# Shaping a minibinder for alkaline shock protein 23

The target is alkaline shock protein 23 from Bacillota.

Target sequence: MINNSGTDIAESVIIVKIAQTVALFDTVRLTKKKKAVKLSDGGRLKTVEIFLDINYNIVIPEVASKIQKAVAKVLEKELDIVMDSIDVTVVGVNIEKLGTE

Starting binder: SQEEVYFMIARILKKLSEYKNLSEKIKKVLLTAAKETEQDMRDYLAKVEENGEELPEDIAEKFDKSFDELDEAIEILEKKLAQ

In silico complex, binder last:
Amino acid sequence: MINNSGTDIAESVIIVKIAQTVALFDTVRLTKKKKAVKLSDGGRLKTVEIFLDINYNIVIPEVASKIQKAVAKVLEKELDIVMDSIDVTVVGVNIEKLGTE
Amino acid sequence: SQEEVYFMIARILKKLSEYKNLSEKIKKVLLTAAKETEQDMRDYLAKVEENGEELPEDIAEKFDKSFDELDEAIEILEKKLAQ
Repeated sequence: MINNSGTDIAESVIIVKIAQTVALFDTVRLTKKKKAVKLSDGGRLKTVEIFLDINYNIVIPEVASKIQKAVAKVLEKELDIVMDSIDVTVVGVNIEKLGTE
Repeated sequence: SQEEVYFMIARILKKLSEYKNLSEKIKKVLLTAAKETEQDMRDYLAKVEENGEELPEDIAEKFDKSFDELDEAIEILEKKLAQ
């Protein structure tokens, strides 16, 4: 049970909801360069780190803030989970969008 | 790509639907997520068609697979919730 415990299932459900939420934004993608969603529970703090690739010509602070708010809302509304922090980090750029000028 | 996110979600939802020790709350969350993902995929494909774009053949096949995975997950979860 421990390897397929509620903790493992809860993490996977959270990842699905975050991925689903990020997918609603056509200007960003979850990165493939590393594990795109990291959950941590440092005993006192529940944090999620989300790593994104973005399209060219995006106002990064605005998109990151919108994603933070959308993720926080979904986790609270649907899962009754309130994170102590939701960190959004841009780690790459989608160069395919540059070609569509 | 945006398509690969959908394919990942479908694969995870299918695997989660097969777990035997899901709470009723989690089953409902997963069922809703699967239905929402199918709708998001339909909306995405409709936008692709509206823009006059074409999907590569291998991507179109992956969408078909993902719809099948989500349909299966929905069927499994609905049966579990109806027990």

Nothing here was measured: every structure and every effect on binding is a computed prediction.

## The binder's loop and second helix

Round 1 makes two mutations in the starting binder, Y19H and I74V. Y19, in the loop after helix 1, rests against target I9, while I74 in helix 3 has no lasting target contact. Scoring the pair suggests essentially unchanged binding, so the template (the best design so far) stays as it is. Histidine still meets target I9, so either ring seems to serve, although binder E36 loses a hydrogen bond to target Q20.

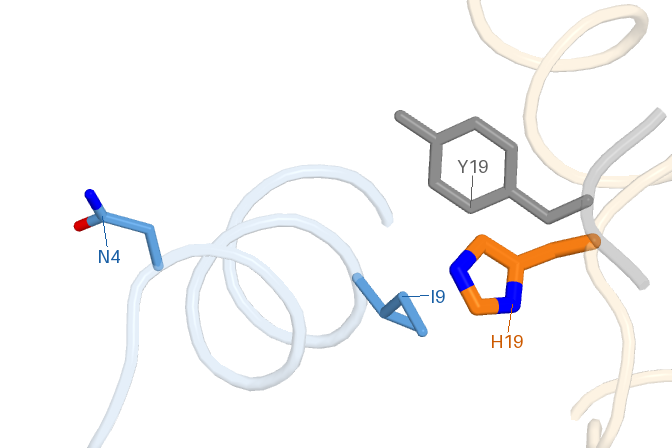
Y19H is shown with the old side chain in gray, the new one in orange, and target N4 and I9 in blue. In every panel, a dashed line is a polar contact in that particular model; the discussion ignores those that don't recur across predictions.

Round 2 combines E4D, V5R and E36H. In helix 1, E4 grazes target K32 and V5 contacts target A19. In helix 2, E36 forms a salt bridge with target K17 and a hydrogen bond with target Q20. The variant's predicted binding falls below the template's. It cannot be placed reliably on the target, perhaps because arginine crowds a small nonpolar contact or histidine gives up the salt bridge.

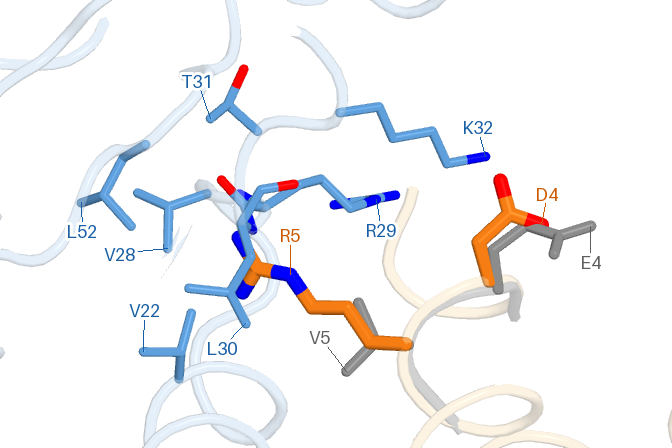
V5R and E4D are laid onto the template's pose near target R29, L30 and K32.

Round 3 tries V29I and A33M in helix 2. V29 lies against target L79, and A33 offers only a backbone hydrogen bond to target Q20. The binder bearing both is predicted to outperform the template, and replaces it. Those contacts survive, and M33 also reaches across target V13, V16, K17 and Q20. Its long, flexible side chain plausibly covers surface that alanine leaves bare, though I29 may share the credit.

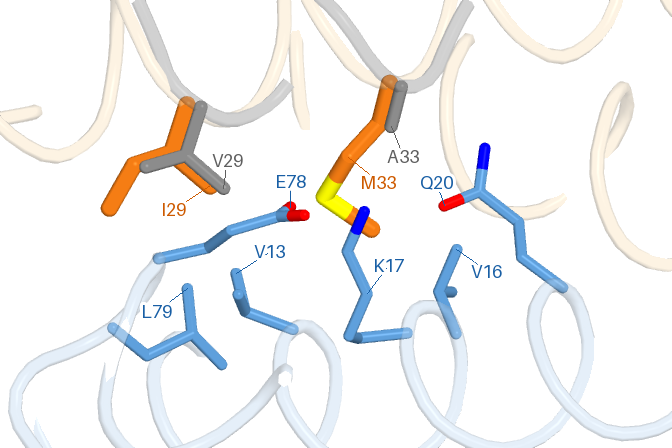
A33M and V29I appear with target V13, V16, K17, Q20 and L79.

Round 4 pairs L22Y with E36K. Loop residue L22 touches target I9, while E36 bridges to target K17 close to the similarly charged target E78. Scoring these mutations suggests far poorer binding, and no dependable pose emerges. Lysine might suit target E78 but would probably repel target K17, and tyrosine may be too bulky for the loop.

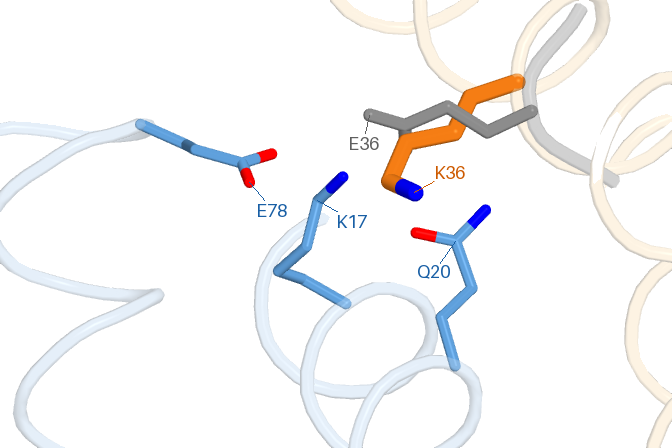
E36K is drawn beside target K17, Q20 and E78.

## The face of helix 1

Round 5 makes I9P alone, where the binder's isoleucine leans on target A19 and Q20. In the model, this variant's binding falls far short of the template's, with no clear docking position. Proline lacks the backbone hydrogen that a helix needs, so it probably distorts helix 1 while also shrinking a nonpolar contact.

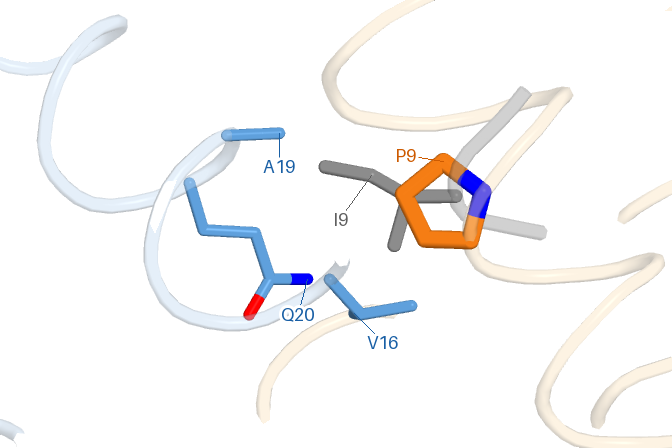
Binder mutation I9P is shown with target V16, A19 and Q20.

Round 6 brings Q2V, I12V and E36D. Q2 hydrogen-bonds to the backbone of target A23, I12 contacts target V16, and E36 pairs with target K17. The binder carrying them is expected to do much worse than the template. Its placement is uncertain, but all three side chains are shorter, so lost reach is one possible cause.

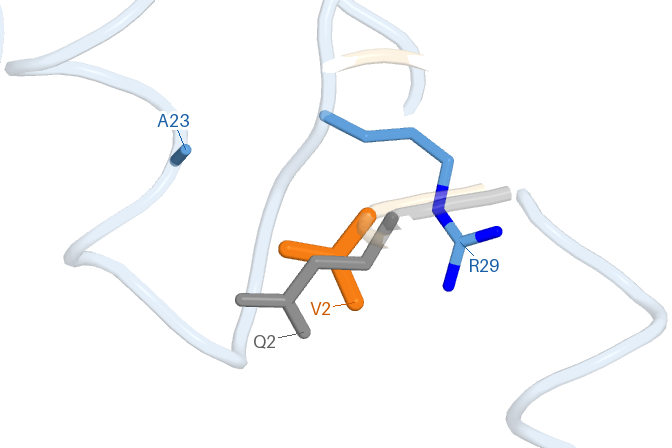
Q2V appears near target A23 and R29.

Round 7 tests L13V and N21S. L13 sits against target V16, and loop residue N21 has no steady partner on the target. Scoring points to much weaker binding, without a trustworthy pose. Valine is shorter than leucine and less comfortable in a helix, which could explain this, as could a change in loop shape.

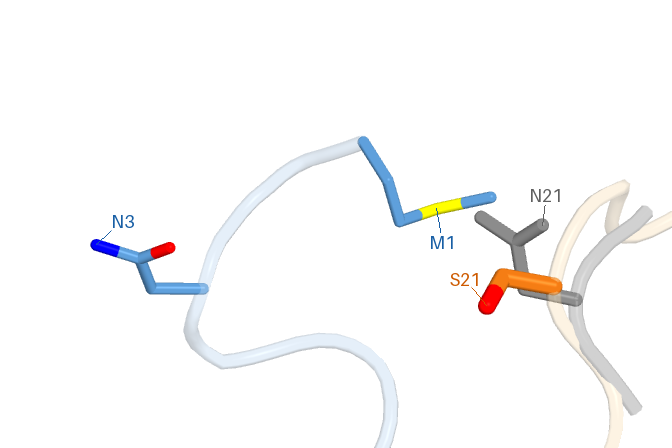
N21S is drawn with target M1 and N3.

## Around the rim of the interface

Round 8 makes Y19H by itself, where tyrosine still touches target I9. The variant's computed binding surpasses the template's, and it becomes the new template. H19 keeps the same partner, so the contacts do not explain the gain. The contrast with round 1 could reflect the absence of I74V or the changes since made in helix 2.

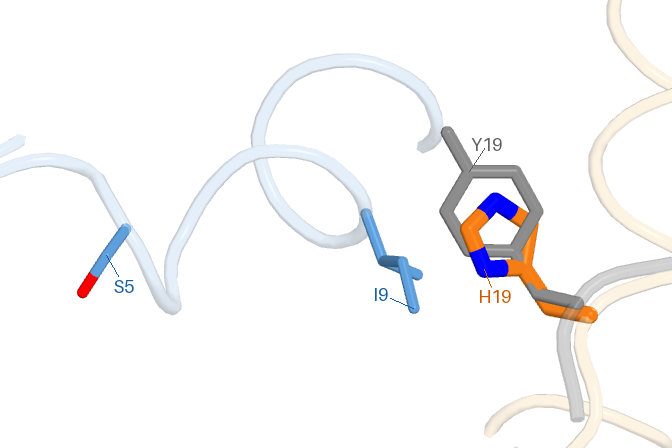
Y19H is shown beside target S5 and I9.

Round 9 combines I29V, D58E and K62E. I29 contacts target L79, while the other two, in helix 3, make no sustained target contact. The resulting binder is predicted to underperform the template. V29 still reaches target L79, but may fit less snugly with one carbon fewer. The helix 3 mutations, including a charge reversal, could also matter.

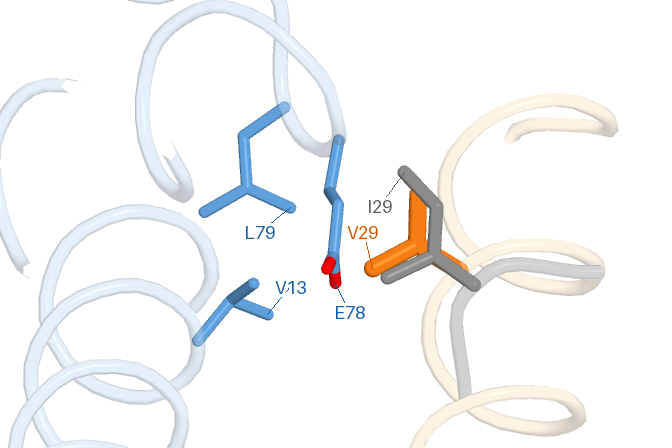
I29V appears with target V13, E78 and L79.

Round 10 tries Q2D and L30A. Q2 hydrogen-bonds to target R29 and the backbone of target A23, while binder L30 only brushes target V13. Scoring the pair suggests better binding, and both mutations join the template. D2 hardly meets target R29 and A30 has no steady contact, but binder I12 now touches target S12 and binder I26 touches target I9. Trimming the leucine may let the helices settle closer, and aspartate may be drawn toward the arginine.

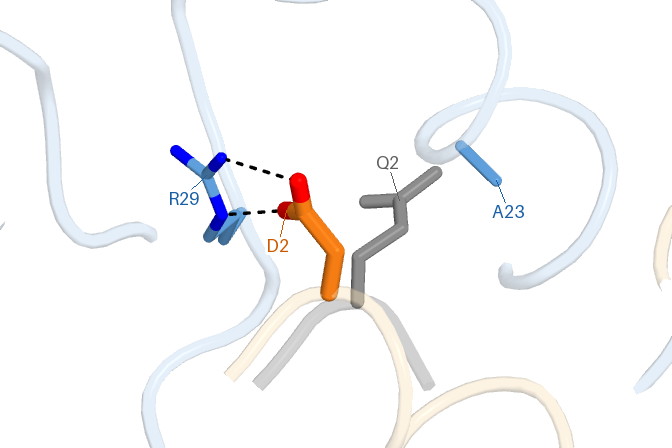
Q2D is drawn near target A23 and R29.

Round 11 introduces D2P, L22F and E36D. D2 skims target R29, L22 contacts target I9, and E36 bonds with target K17 and Q20. The variant's modelled binding trails the template's badly, and its pose is unresolved. As in round 6, aspartate at position 36 may be too short for target K17, though the other mutations could be responsible.

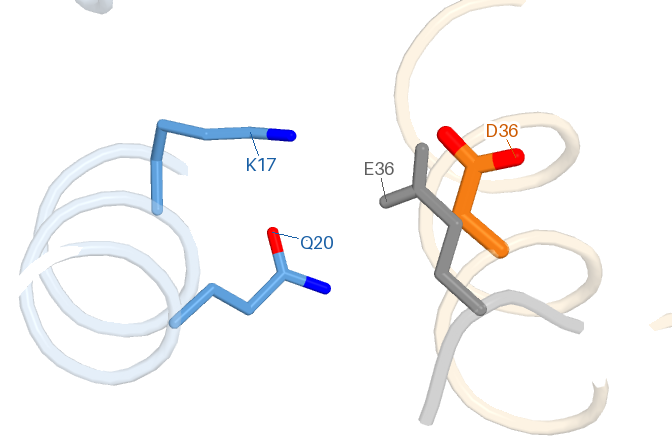
E36D is shown with target K17 and Q20.

Round 12 makes E3Y, T37S and E53I. Only T37, in helix 2, has a steady target contact, a hydrogen bond to Q20. The binder bearing all three outperforms the template in the prediction and takes its place. S37 scarcely reaches target Q20, and Y3 and I53 find no lasting partners. Binder I9 also loses a contact with target V16, and binder E36 its hydrogen bond to target Q20. The contacts leave this gain unexplained.

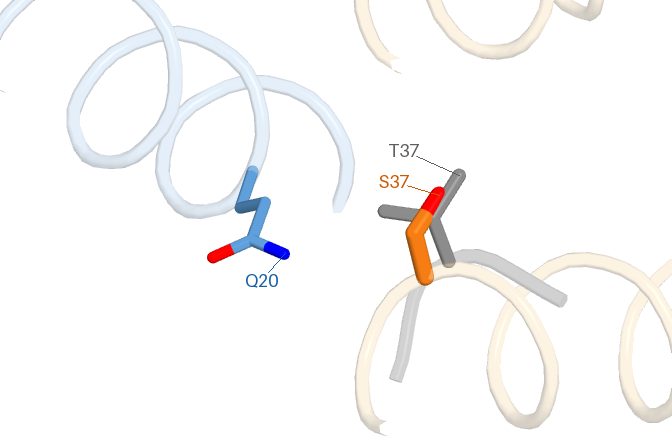
T37S appears next to target Q20.

## The nonpolar patch and its surroundings

Round 13 changes three neighbours in helix 2 with T32N, M33R and A34S. M33 spans target V13, V16, K17 and Q20, while the flanking residues make no stable target contact. Scoring the trio suggests far poorer binding, with no reliable placement. A likely cause is that arginine brings a positive charge against two target valines and a lysine, although it is not tested alone.

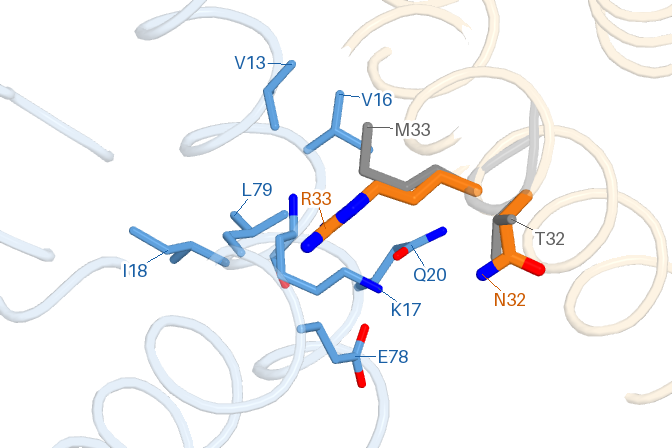
M33R and T32N are laid onto the template's pose near target V13, V16, K17, Q20 and L79.

Round 14 tests A60L, at a helix 3 position with no regular target contact. The variant's predicted binding parallels the template's, and the mutation is not kept. Leucine does not engage the target either, which probably explains why little changes.

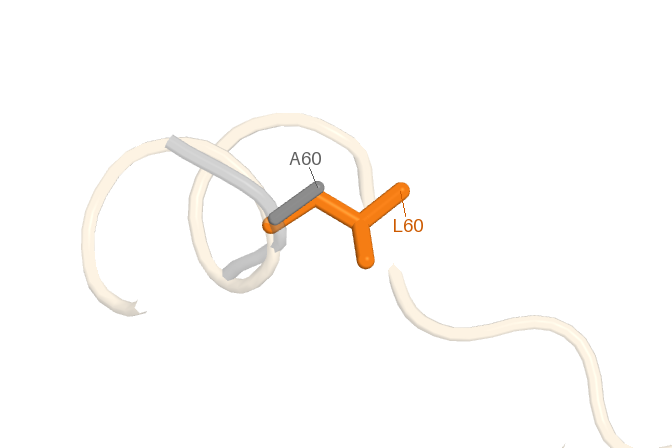
A60L is shown with no target residue close enough to draw.

Round 15 combines M8L, H19Q and L22F. M8 in helix 1 lightly touches target A19 and L30, and both loop residues rest on target I9. This binder is expected to fare far worse than the template. Q19 and F22 still meet target I9, but L8 has no steady contact and binder I26 loses target V13. The larger phenylalanine may push helix 2 away, though the other mutations could contribute.

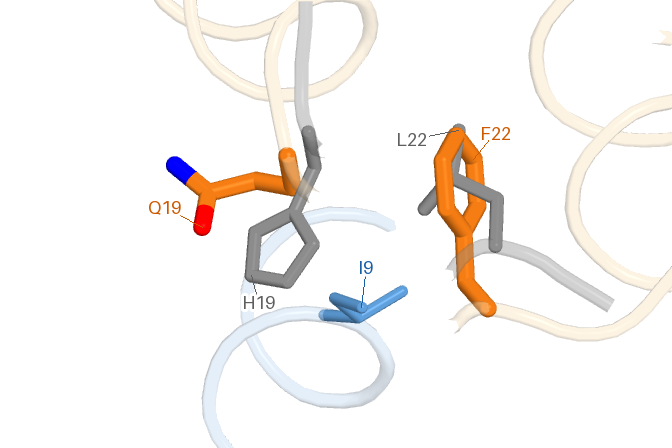
H19Q and L22F are drawn with target I9.

Round 16 tries V5I, I29V and M33A. V5 touches target A19, I29 touches target L79, and M33 covers the target patch from V13 to Q20. Scoring them suggests weaker binding. I5 adds target A23 and L30, binder S1 hydrogen-bonds to target R29, and binder K25 engages target L79. V29 keeps its partner, but A33 retains only the backbone bond to target Q20. The gains apparently cannot make up for smaller side chains in helix 2.

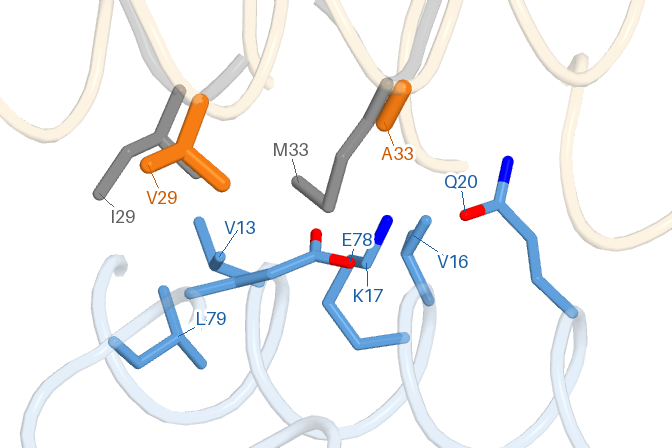
M33A and I29V appear with target V13, V16, K17, Q20 and L79.

Round 17 brings E4R, L16F and K25F. E4 forms a salt bridge with target K32, L16 in helix 1 nestles against target I9 and S12, and K25 in helix 2 just reaches target D80. The variant's computed binding lies far below the template's, and its position is uncertain. Arginine would probably repel target K32, and either phenylalanine may be hard to accommodate.

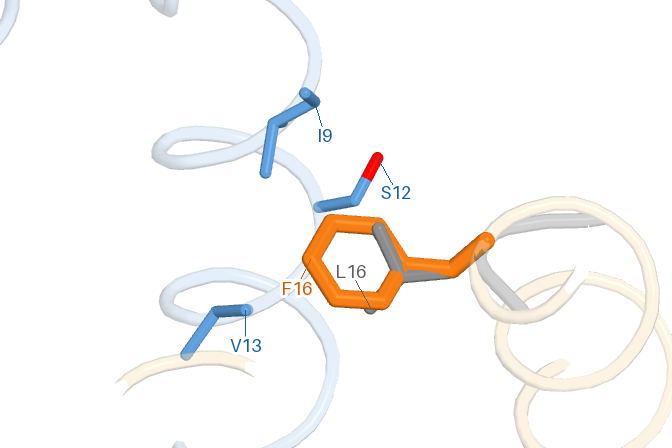
L16F is shown beside target I9, S12 and V13.

Round 18 pairs I12V with L16D. I12 contacts target S12 and V16, and L16 contacts target I9 and S12. The binder bearing them is predicted to underperform the template. V12 keeps only target V16, while D16 still touches target I9 and hydrogen-bonds to target S12. That bond probably does not repay the lost nonpolar surface and the cost of partly burying a charge.

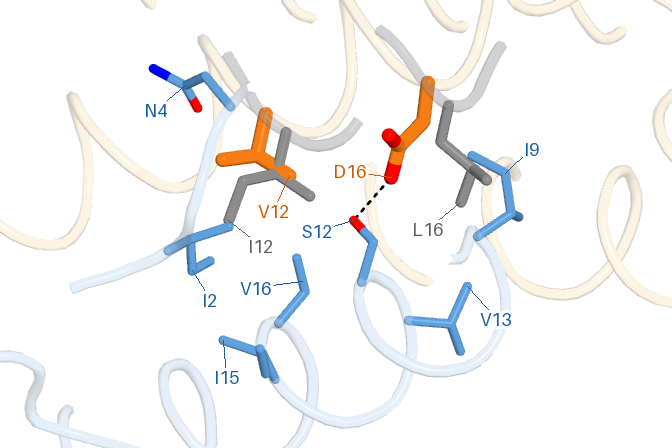
I12V and L16D are drawn with target I9, S12, V13 and V16.

## The whole interface

The best design is the template from round 12, carrying Q2D, E3Y, Y19H, V29I, L30A, A33M, T37S and E53I. Its predicted binding is far better than the starting binder's, and its interface is modelled with confidence.

Final binder: SDYEVYFMIARILKKLSEHKNLSEKIKKIALTMAKESEQDMRDYLAKVEENGIELPEDIAEKFDKSFDELDEAIEILEKKLAQ

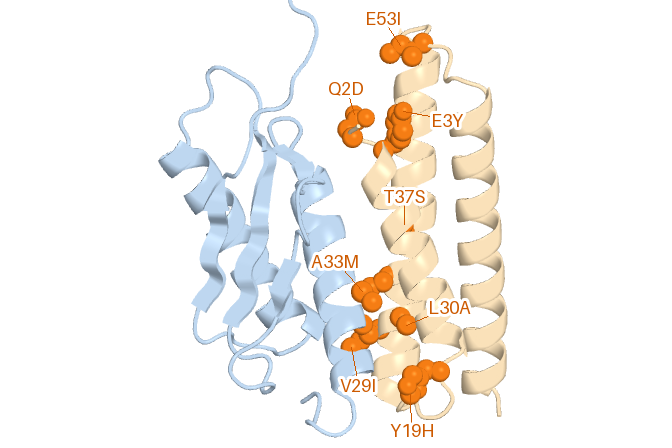
The final complex shows the target in pale blue and the binder in pale orange, with side chains that differ from the start as orange spheres.

The predictions favor a nonpolar binder face along the target helix from I9 to Q20. Binder V5, I9, I12, L13 and L16 supply it from helix 1, and I26 and M33 from helix 2. Position 33 appears to want a long, uncharged side chain, and position 29 isoleucine over valine against target L79. In the binder's loop, H19 and L22 are the favored pair against target I9.

At the edges, the favored design sets binder E4 and E36 against target K32 and K17, respectively. Every variant replacing E36 has poorer predicted binding, though each carries other mutations too. The predictions argue against proline in the middle of helix 1 and, less directly, against aromatic rings at binder positions 16 and 22, shorter side chains at 12 and 13, and charges within the nonpolar face at 5, 16 and 33.